# A helical minibinder at the arginine loop of YolI

An arginine in a surface loop was the landmark of this site on the putative tautomerase YolI, from Actinomycetota. It offered a binder a positive charge, a long side chain to lean against, and exposed backbone for hydrogen bonding. Every structure and outcome described here was computed rather than measured.

The target sequence: MPLVRIDVNEGRSRDELQLLSRGIHDAILAEYAIPERDYFHILTEHPAGQIFAQDAGLGFERTRGVVMIQIFTQGGRSQEAKQRLFAAVAGKLSEVGVAGEDVFIGYAENTAGDWSFGFGRAQYVTGELAVPKK

The starting binder, 72 residues long: SRRLQELIRFIRRRADRIPLGNKEFFRAVRVALRLAKRAMAQGRSLRAIKAIIRRYLRRVRRRAARAARRRQ

Computed backbone of the complex, before any changes:
């Protein structure tokens, strides 16, 4: 599991939006051992002027092309694995025209027992789903 | 790749200076990227690829300026 939220400014075509989501998923598949269909993304377009993405002191500027990404998943991946994931996401998104300056990623962790995939059951706890290897 | 990342930064910086709506901006970036990828596949130098991108974006700028005059 990860649950991914993707927030962008309006203006991309439907196909471009699908490529953004797919690129992020392919980066997760390349770095994490999750099932290929473990794909749970929410992509939201926003009217112009509603995403605020400035600078925390790194000395570069973002554009209206900014892609704000929240990755929420169970913990247990190493810092090195997360860093490879961040690089892989930026790499995949560059293939569809997103500059590295415009890729913003937040990463939040819970536990395997904190997921219900449906039916009100915690399928990682019941054993109905195997917890992905680290 | 490093070359692709540099070309994307080059495209985006120049396209962002053109007074475009968001749809036109993303379209311009998409087309410029397609031109860049084709030129890379042909083995063109980074300098030559940037020249191709500049020519395309100059046409985009001209279209944007013409559209702005018609709205006035």

In the starting model, two binder helices and their connecting loop gathered around that arginine, target R64. Binder D16 on helix 1 formed a salt bridge with it, L20 in the loop bonded to it through the backbone, and on helix 2, N22 hydrogen-bonded to it while F25 lay against it. To one side, binder F26 covered target G11, R12 and G65. To the other, binder I8 rested on target S94, G97 and A99, while the binder's own R12 reached target T63, A99 and D102.

Each variant was made from the best design so far, called the template, and compared with it.

## The helix faces and their margins

When V29N was introduced into the starting design, predicted binding improved. Binder V29, on helix 2, had only grazed target G97, and the asparagine made no lasting contact at all. Elsewhere, binder R12 gained a hydrogen bond to the backbone of target E61 and came to rest against target E101. The benefit may have come from a small shift in how the helices sat, since the contacts at position 29 did not explain it. V29N was carried forward.

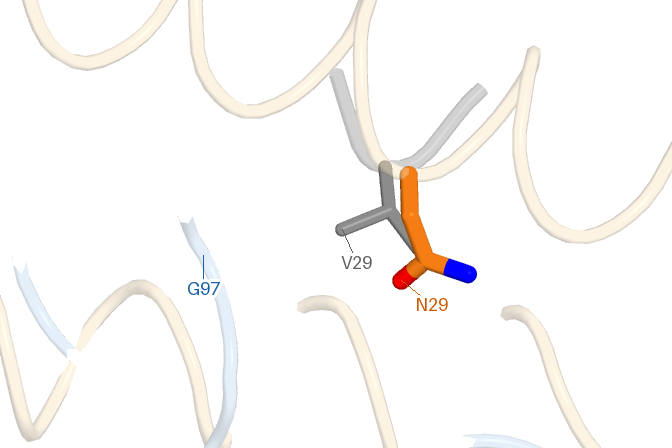
V29N is shown near target G97, with the old side chain in gray, the new one in orange and the target in blue. Throughout, dashed lines are the polar contacts of just the one model drawn; the text goes by what most predictions agree on, which may be fewer bonds.

Next, the R17E variant versus the template: the two were predicted to bind about equally. Neither side chain at this helix 1 position held a steady contact with the target, which probably explained why even a charge reversal mattered so little. The template kept R17.

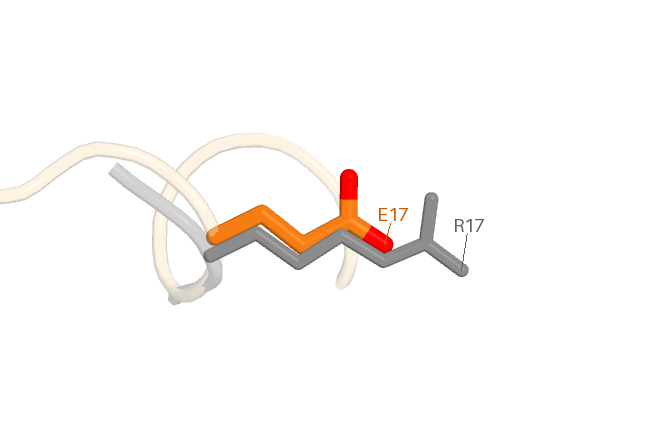
R17E is shown with no target residue close enough to be drawn.

## The G97 patch and the flank of target R64

The expectation for I8F/F25Y was that it weakened binding. On helix 1, binder F8 met the same target residues as the isoleucine had, S94, G97 and A99. On helix 2, binder Y25 stayed against target R64 and added a hydrogen bond to target T63. A patch of such small residues lets a helix approach closely, so a ring at position 8 may have been too bulky, although the tyrosine could also have been responsible. Neither edit was kept.

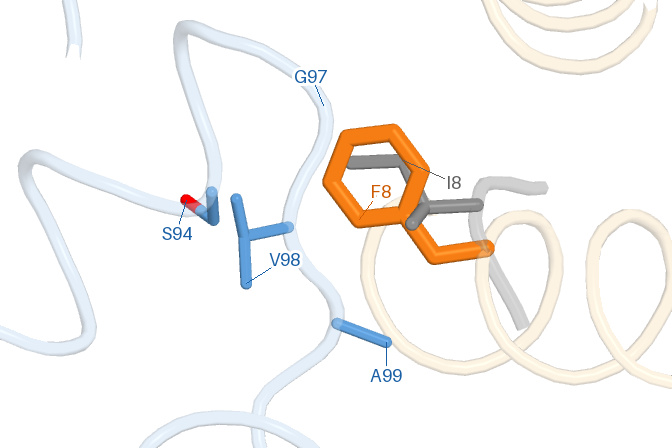
I8F is shown with target S94, G97, V98 and A99.

The N22H/F25D form of the binder was predicted to grip the target far less tightly. Binder N22 had linked the backbone of target E10 with target R64 through hydrogen bonds. Histidine kept the E10 bond and touched target N9 and A48, but let go of R64. Binder D25 stayed beside target R64 and formed a salt bridge with it. Meanwhile binder R12 left target E61 and E101, bonded to target T63, and drew near the like charge of R64.

A new salt bridge was evidently not enough. Losing the aromatic ring, losing the asparagine's link and crowding positive charges were all plausible costs, but this pair could not separate them. The template stood.

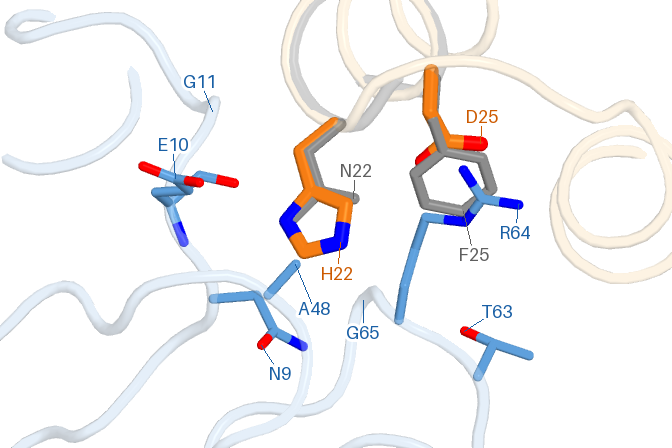
N22H/F25D is shown with target N9, E10, G11, A48, T63, R64 and G65.

When I8W was applied, the modelled hold on the target weakened sharply. The tryptophan lay over target G97, V98 and A99 without the isoleucine's contact to S94, and binder R12 lost touch with target A99. Because this edit came alone, it was firmer evidence that a large ring suited position 8 poorly, perhaps by propping helix 1 away from the surface. It was discarded.

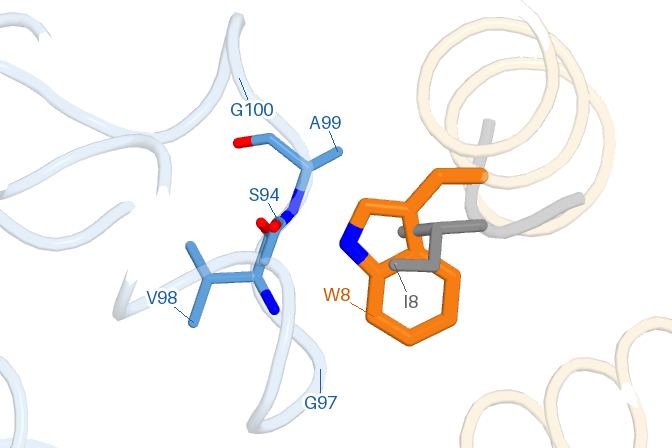
I8W is shown with target S94, G97, V98, A99 and G100.

## The acidic edge and the binder's loop

Checked in silico, R12I looked like a wash. Binder R12 had formed salt bridges with target E101 and D102 and a hydrogen bond to the backbone of target E61. Isoleucine gave these up and simply leaned on target T63 and A99. Exposed salt bridges often return little, because the charges must shed water and a flexible side chain must hold still, and that may have been true here. The template kept its arginine.

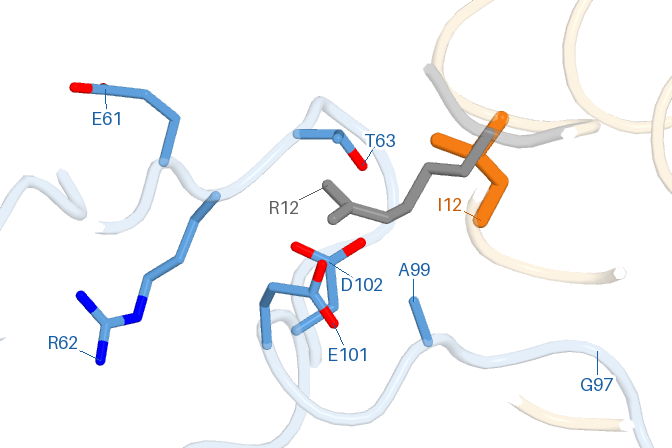
Binder R12I is shown with target residues including E61, T63, A99, E101 and D102.

When I18E/L33M was introduced into the template, computed binding declined. In the binder's loop, I18 had just brushed target R64, whereas E18 made a backbone hydrogen bond to it, though no salt bridge. On helix 2, binder L33 had lightly touched target V96 and G97, and methionine held no contact there. These small changes did not clearly account for the decline, and both edits were dropped.

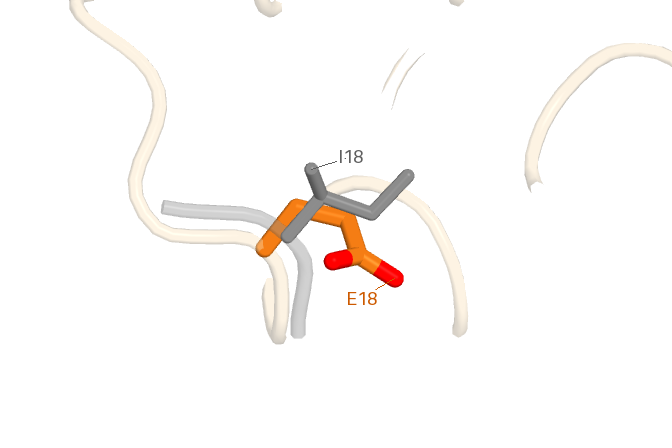
I18E is shown with no target residue near enough to appear.

## The glycines on either side of the site

Then the F26Y variant versus the template: the variant was predicted to bind far more weakly. Binder F26, on helix 2, had nestled against target G11, R12 and G65. With tyrosine, the binder could not be placed on the target reliably, so there were no new contacts to read. Glycines let a ring lie close to the backbone, and one inference was that the added hydroxyl found neither room nor a bonding partner. F26 stayed.

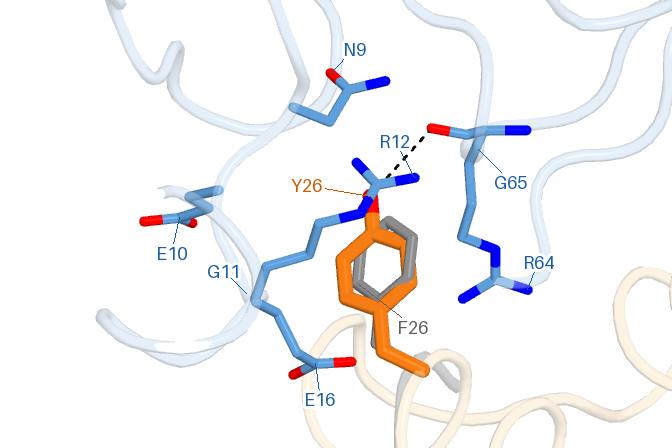
F26Y is shown with target residues including G11, R12, R64 and G65.

The forecast for R12K/L33K was weaker binding. Binder K12 lost the arginine's contacts along the acidic edge, bonded instead to the backbone of target G97, and sat near the like charge of target R12. Binder K33 traded the leucine's light touch on target V96 and G97 for a hydrogen bond to the backbone of target E95. Binder D16 also gained a backbone bond to target R64. Charge repulsion or the loss of a nonpolar side chain may have outweighed the new bonds. The template was unchanged.

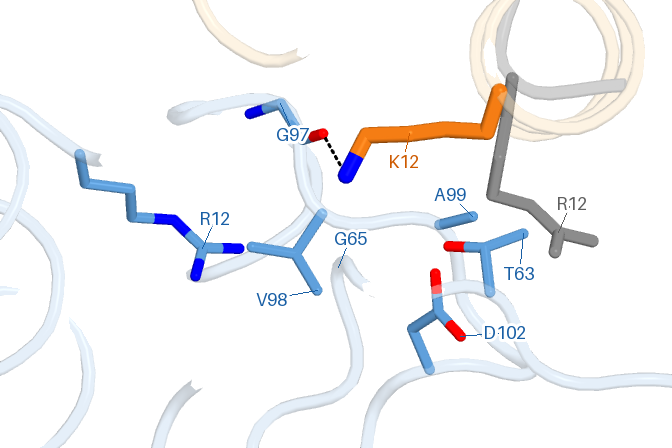
Binder R12K is shown with target residues including R12, T63, G97 and D102.

The I8V/A39G form gripped the target more tightly in the prediction. Binder V8 sat on target G97, V98 and A99, giving up S94, while position 39 on helix 2 had no steady target contact before or after. The interface also broadened, as binder L4 settled against target E95 and binder L33 against target V96 and G97.

Tryptophan had reached the same residues as valine, so size seemed to matter more than which partners were touched. A shorter side chain may have let both helices settle closer, although a contribution from the glycine could not be excluded. Both edits entered the template.

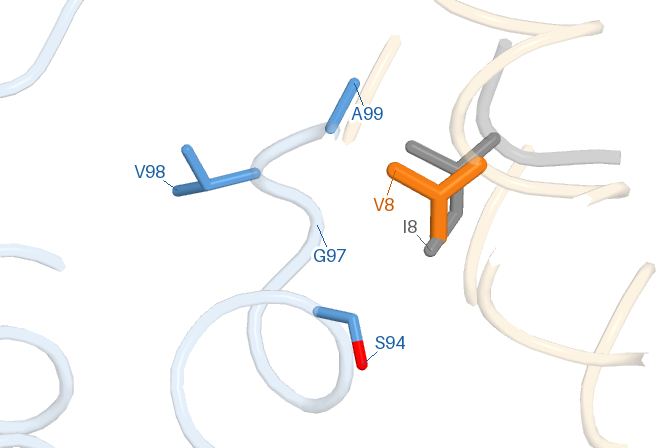
I8V is shown with target S94, G97, V98 and A99.

## Around target T63 and R64

When I18L was applied, binding was expected to persist essentially unchanged. Leucine, like isoleucine, only skimmed target R64 from the binder's loop, so moving the branch point of the side chain probably altered little that the target could sense. I18 was retained.

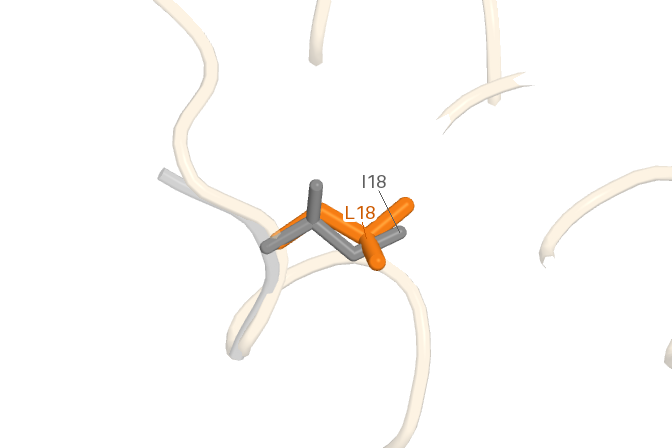
I18L is shown with no target residue within drawing distance.

Checked in silico, R12A/D16N looked like an upgrade. Binder A12 gave up the arginine's bond to target E61 and its salt bridge with target D102, keeping only faint contact with target T63, A99 and D102. One helical turn along, binder N16 still leaned on target T63 but replaced the salt bridge to target R64 with hydrogen bonds involving both side chain and backbone. Binder N22 lost its own bond to R64.

Removing a long side chain may have let this end of helix 1 fit more snugly against the target loop, but this variant alone could not divide the credit. Both edits were carried forward.

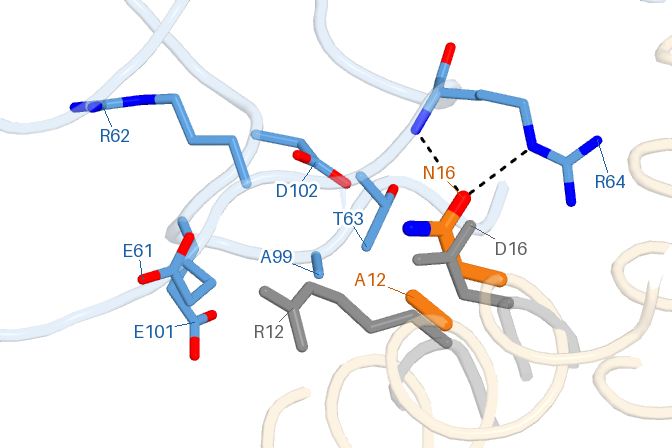
Binder R12A/D16N is shown with target residues including E61, T63, R64, A99 and D102.

When A12E/N16L was introduced, predicted binding fell. Binder E12 reached further than alanine and hydrogen-bonded to target T63, but brought a negative charge close to target E101 and D102. Binder L16 kept the contact with T63 and lost all of that position's hydrogen bonds to target R64, although binder N22 regained its bond there. Either the repulsion or the missing polar contacts could have explained the loss. Neither edit was kept.

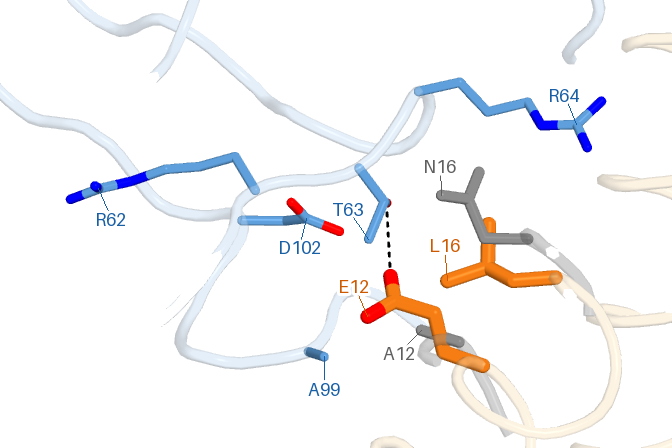
A12E/N16L is shown with target R62, T63, R64, A99 and D102.

## The rim of helix 2

Now the K23R/Q42K variant versus the template: their computed binding was about the same. Binder K23 had rested on target G11, which the arginine touched more lightly, and position 42 made no steady contact in either form. Both positions appeared peripheral, and the template stayed as it was.

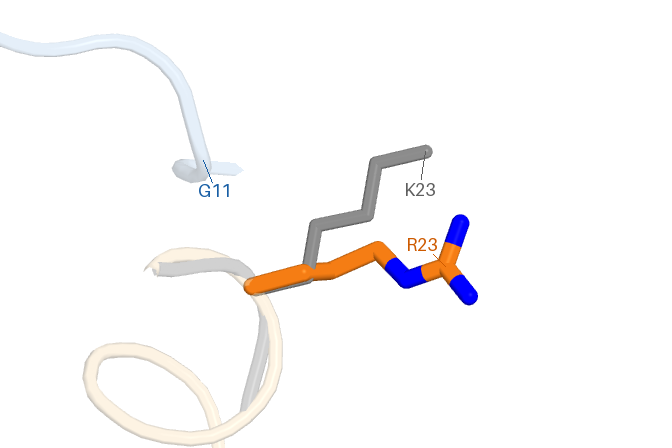
K23R is shown beside target G11.

## Polar and aromatic partners of the arginine loop

The prediction for N16D was that it left binding about unchanged. The restored aspartate kept the asparagine's contact with target T63 and its backbone-mediated bonds to target R64, with a salt bridge in place of the side-chain hydrogen bond. With alanine at binder position 12, then, either short polar residue served. This suggested that the earlier gain from R12A/D16N owed more to the alanine than to the loss of charge at position 16. The template kept N16.

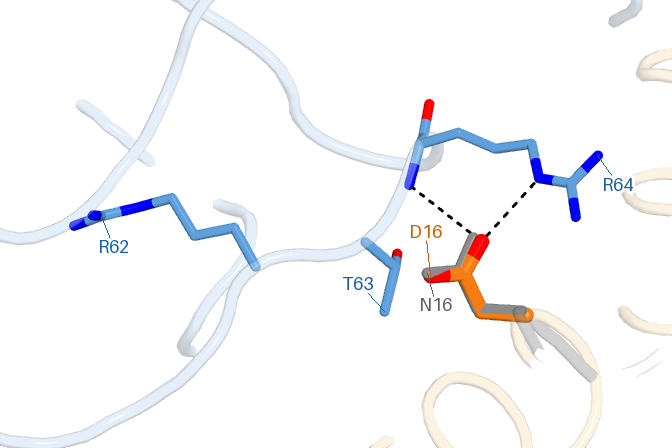
N16D is shown with target R62, T63 and R64.

The A12T/F25Q form was modelled as gripping the target less tightly. Binder T12 pressed on target T63 and A99, which alanine had only grazed, and binder Q25 lay along target R64 as the phenylalanine had. Binder N16 lost its hydrogen bonds to R64, while binder N22 regained one and binder F26 came into contact with that arginine. Threonine may have displaced the end of helix 1, or glutamine may have supported R64 less well than a flat ring. Neither edit was adopted.

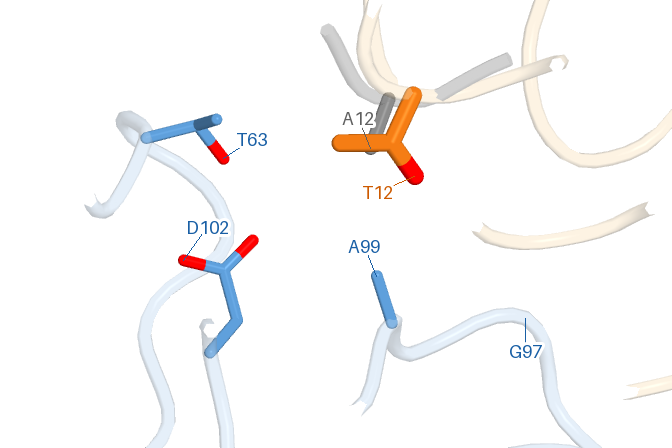
A12T is shown with target T63, G97, A99 and D102.

## The whole interface

The best design overall carried I8V/R12A/D16N/V29N/A39G. It was predicted to bind far better than the starting design, and its interface was modelled with confidence.

The final sequence: SRRLQELVRFIARRANRIPLGNKEFFRANRVALRLAKRGMAQGRSLRAIKAIIRRYLRRVRRRAARAARRRQ

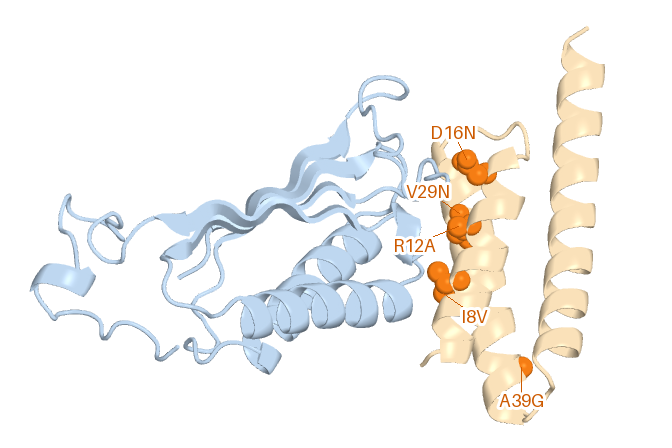
The final complex is shown with the target in pale blue, the binder in pale orange and the side chains that differ from the start as orange spheres.

The predictions favored a binder that enclosed target R64, with asparagine or aspartate at binder position 16, a backbone bond from L20, and phenylalanine at 25. Next to these, binder N22 held the backbone of target E10, and an unsubstituted phenylalanine ring at 26 covered target G11, R12 and G65. Every replacement at binder positions 22 and 25 fared worse, though always alongside another edit.

At target G97 to A99, they favored a small aliphatic side chain at binder position 8, supported by leucines at 4 and 33. Alanine sufficed at binder position 12, and asparagine was preferred to valine at 29 despite making no steady contact. Binder R9 and R30 paired with target E101 and E16, and binder K37 bonded to the backbone of target E95, but none of these was tested by an edit.

The clearest things to avoid were tryptophan at binder position 8 and tyrosine at 26. Paired edits also cautioned against leucine at 16, replacing the leucine at 33, and placing a charge at 12 where it met a like charge on the target. Overall, the predictions favored a close fit against the target's loops over additional salt bridges.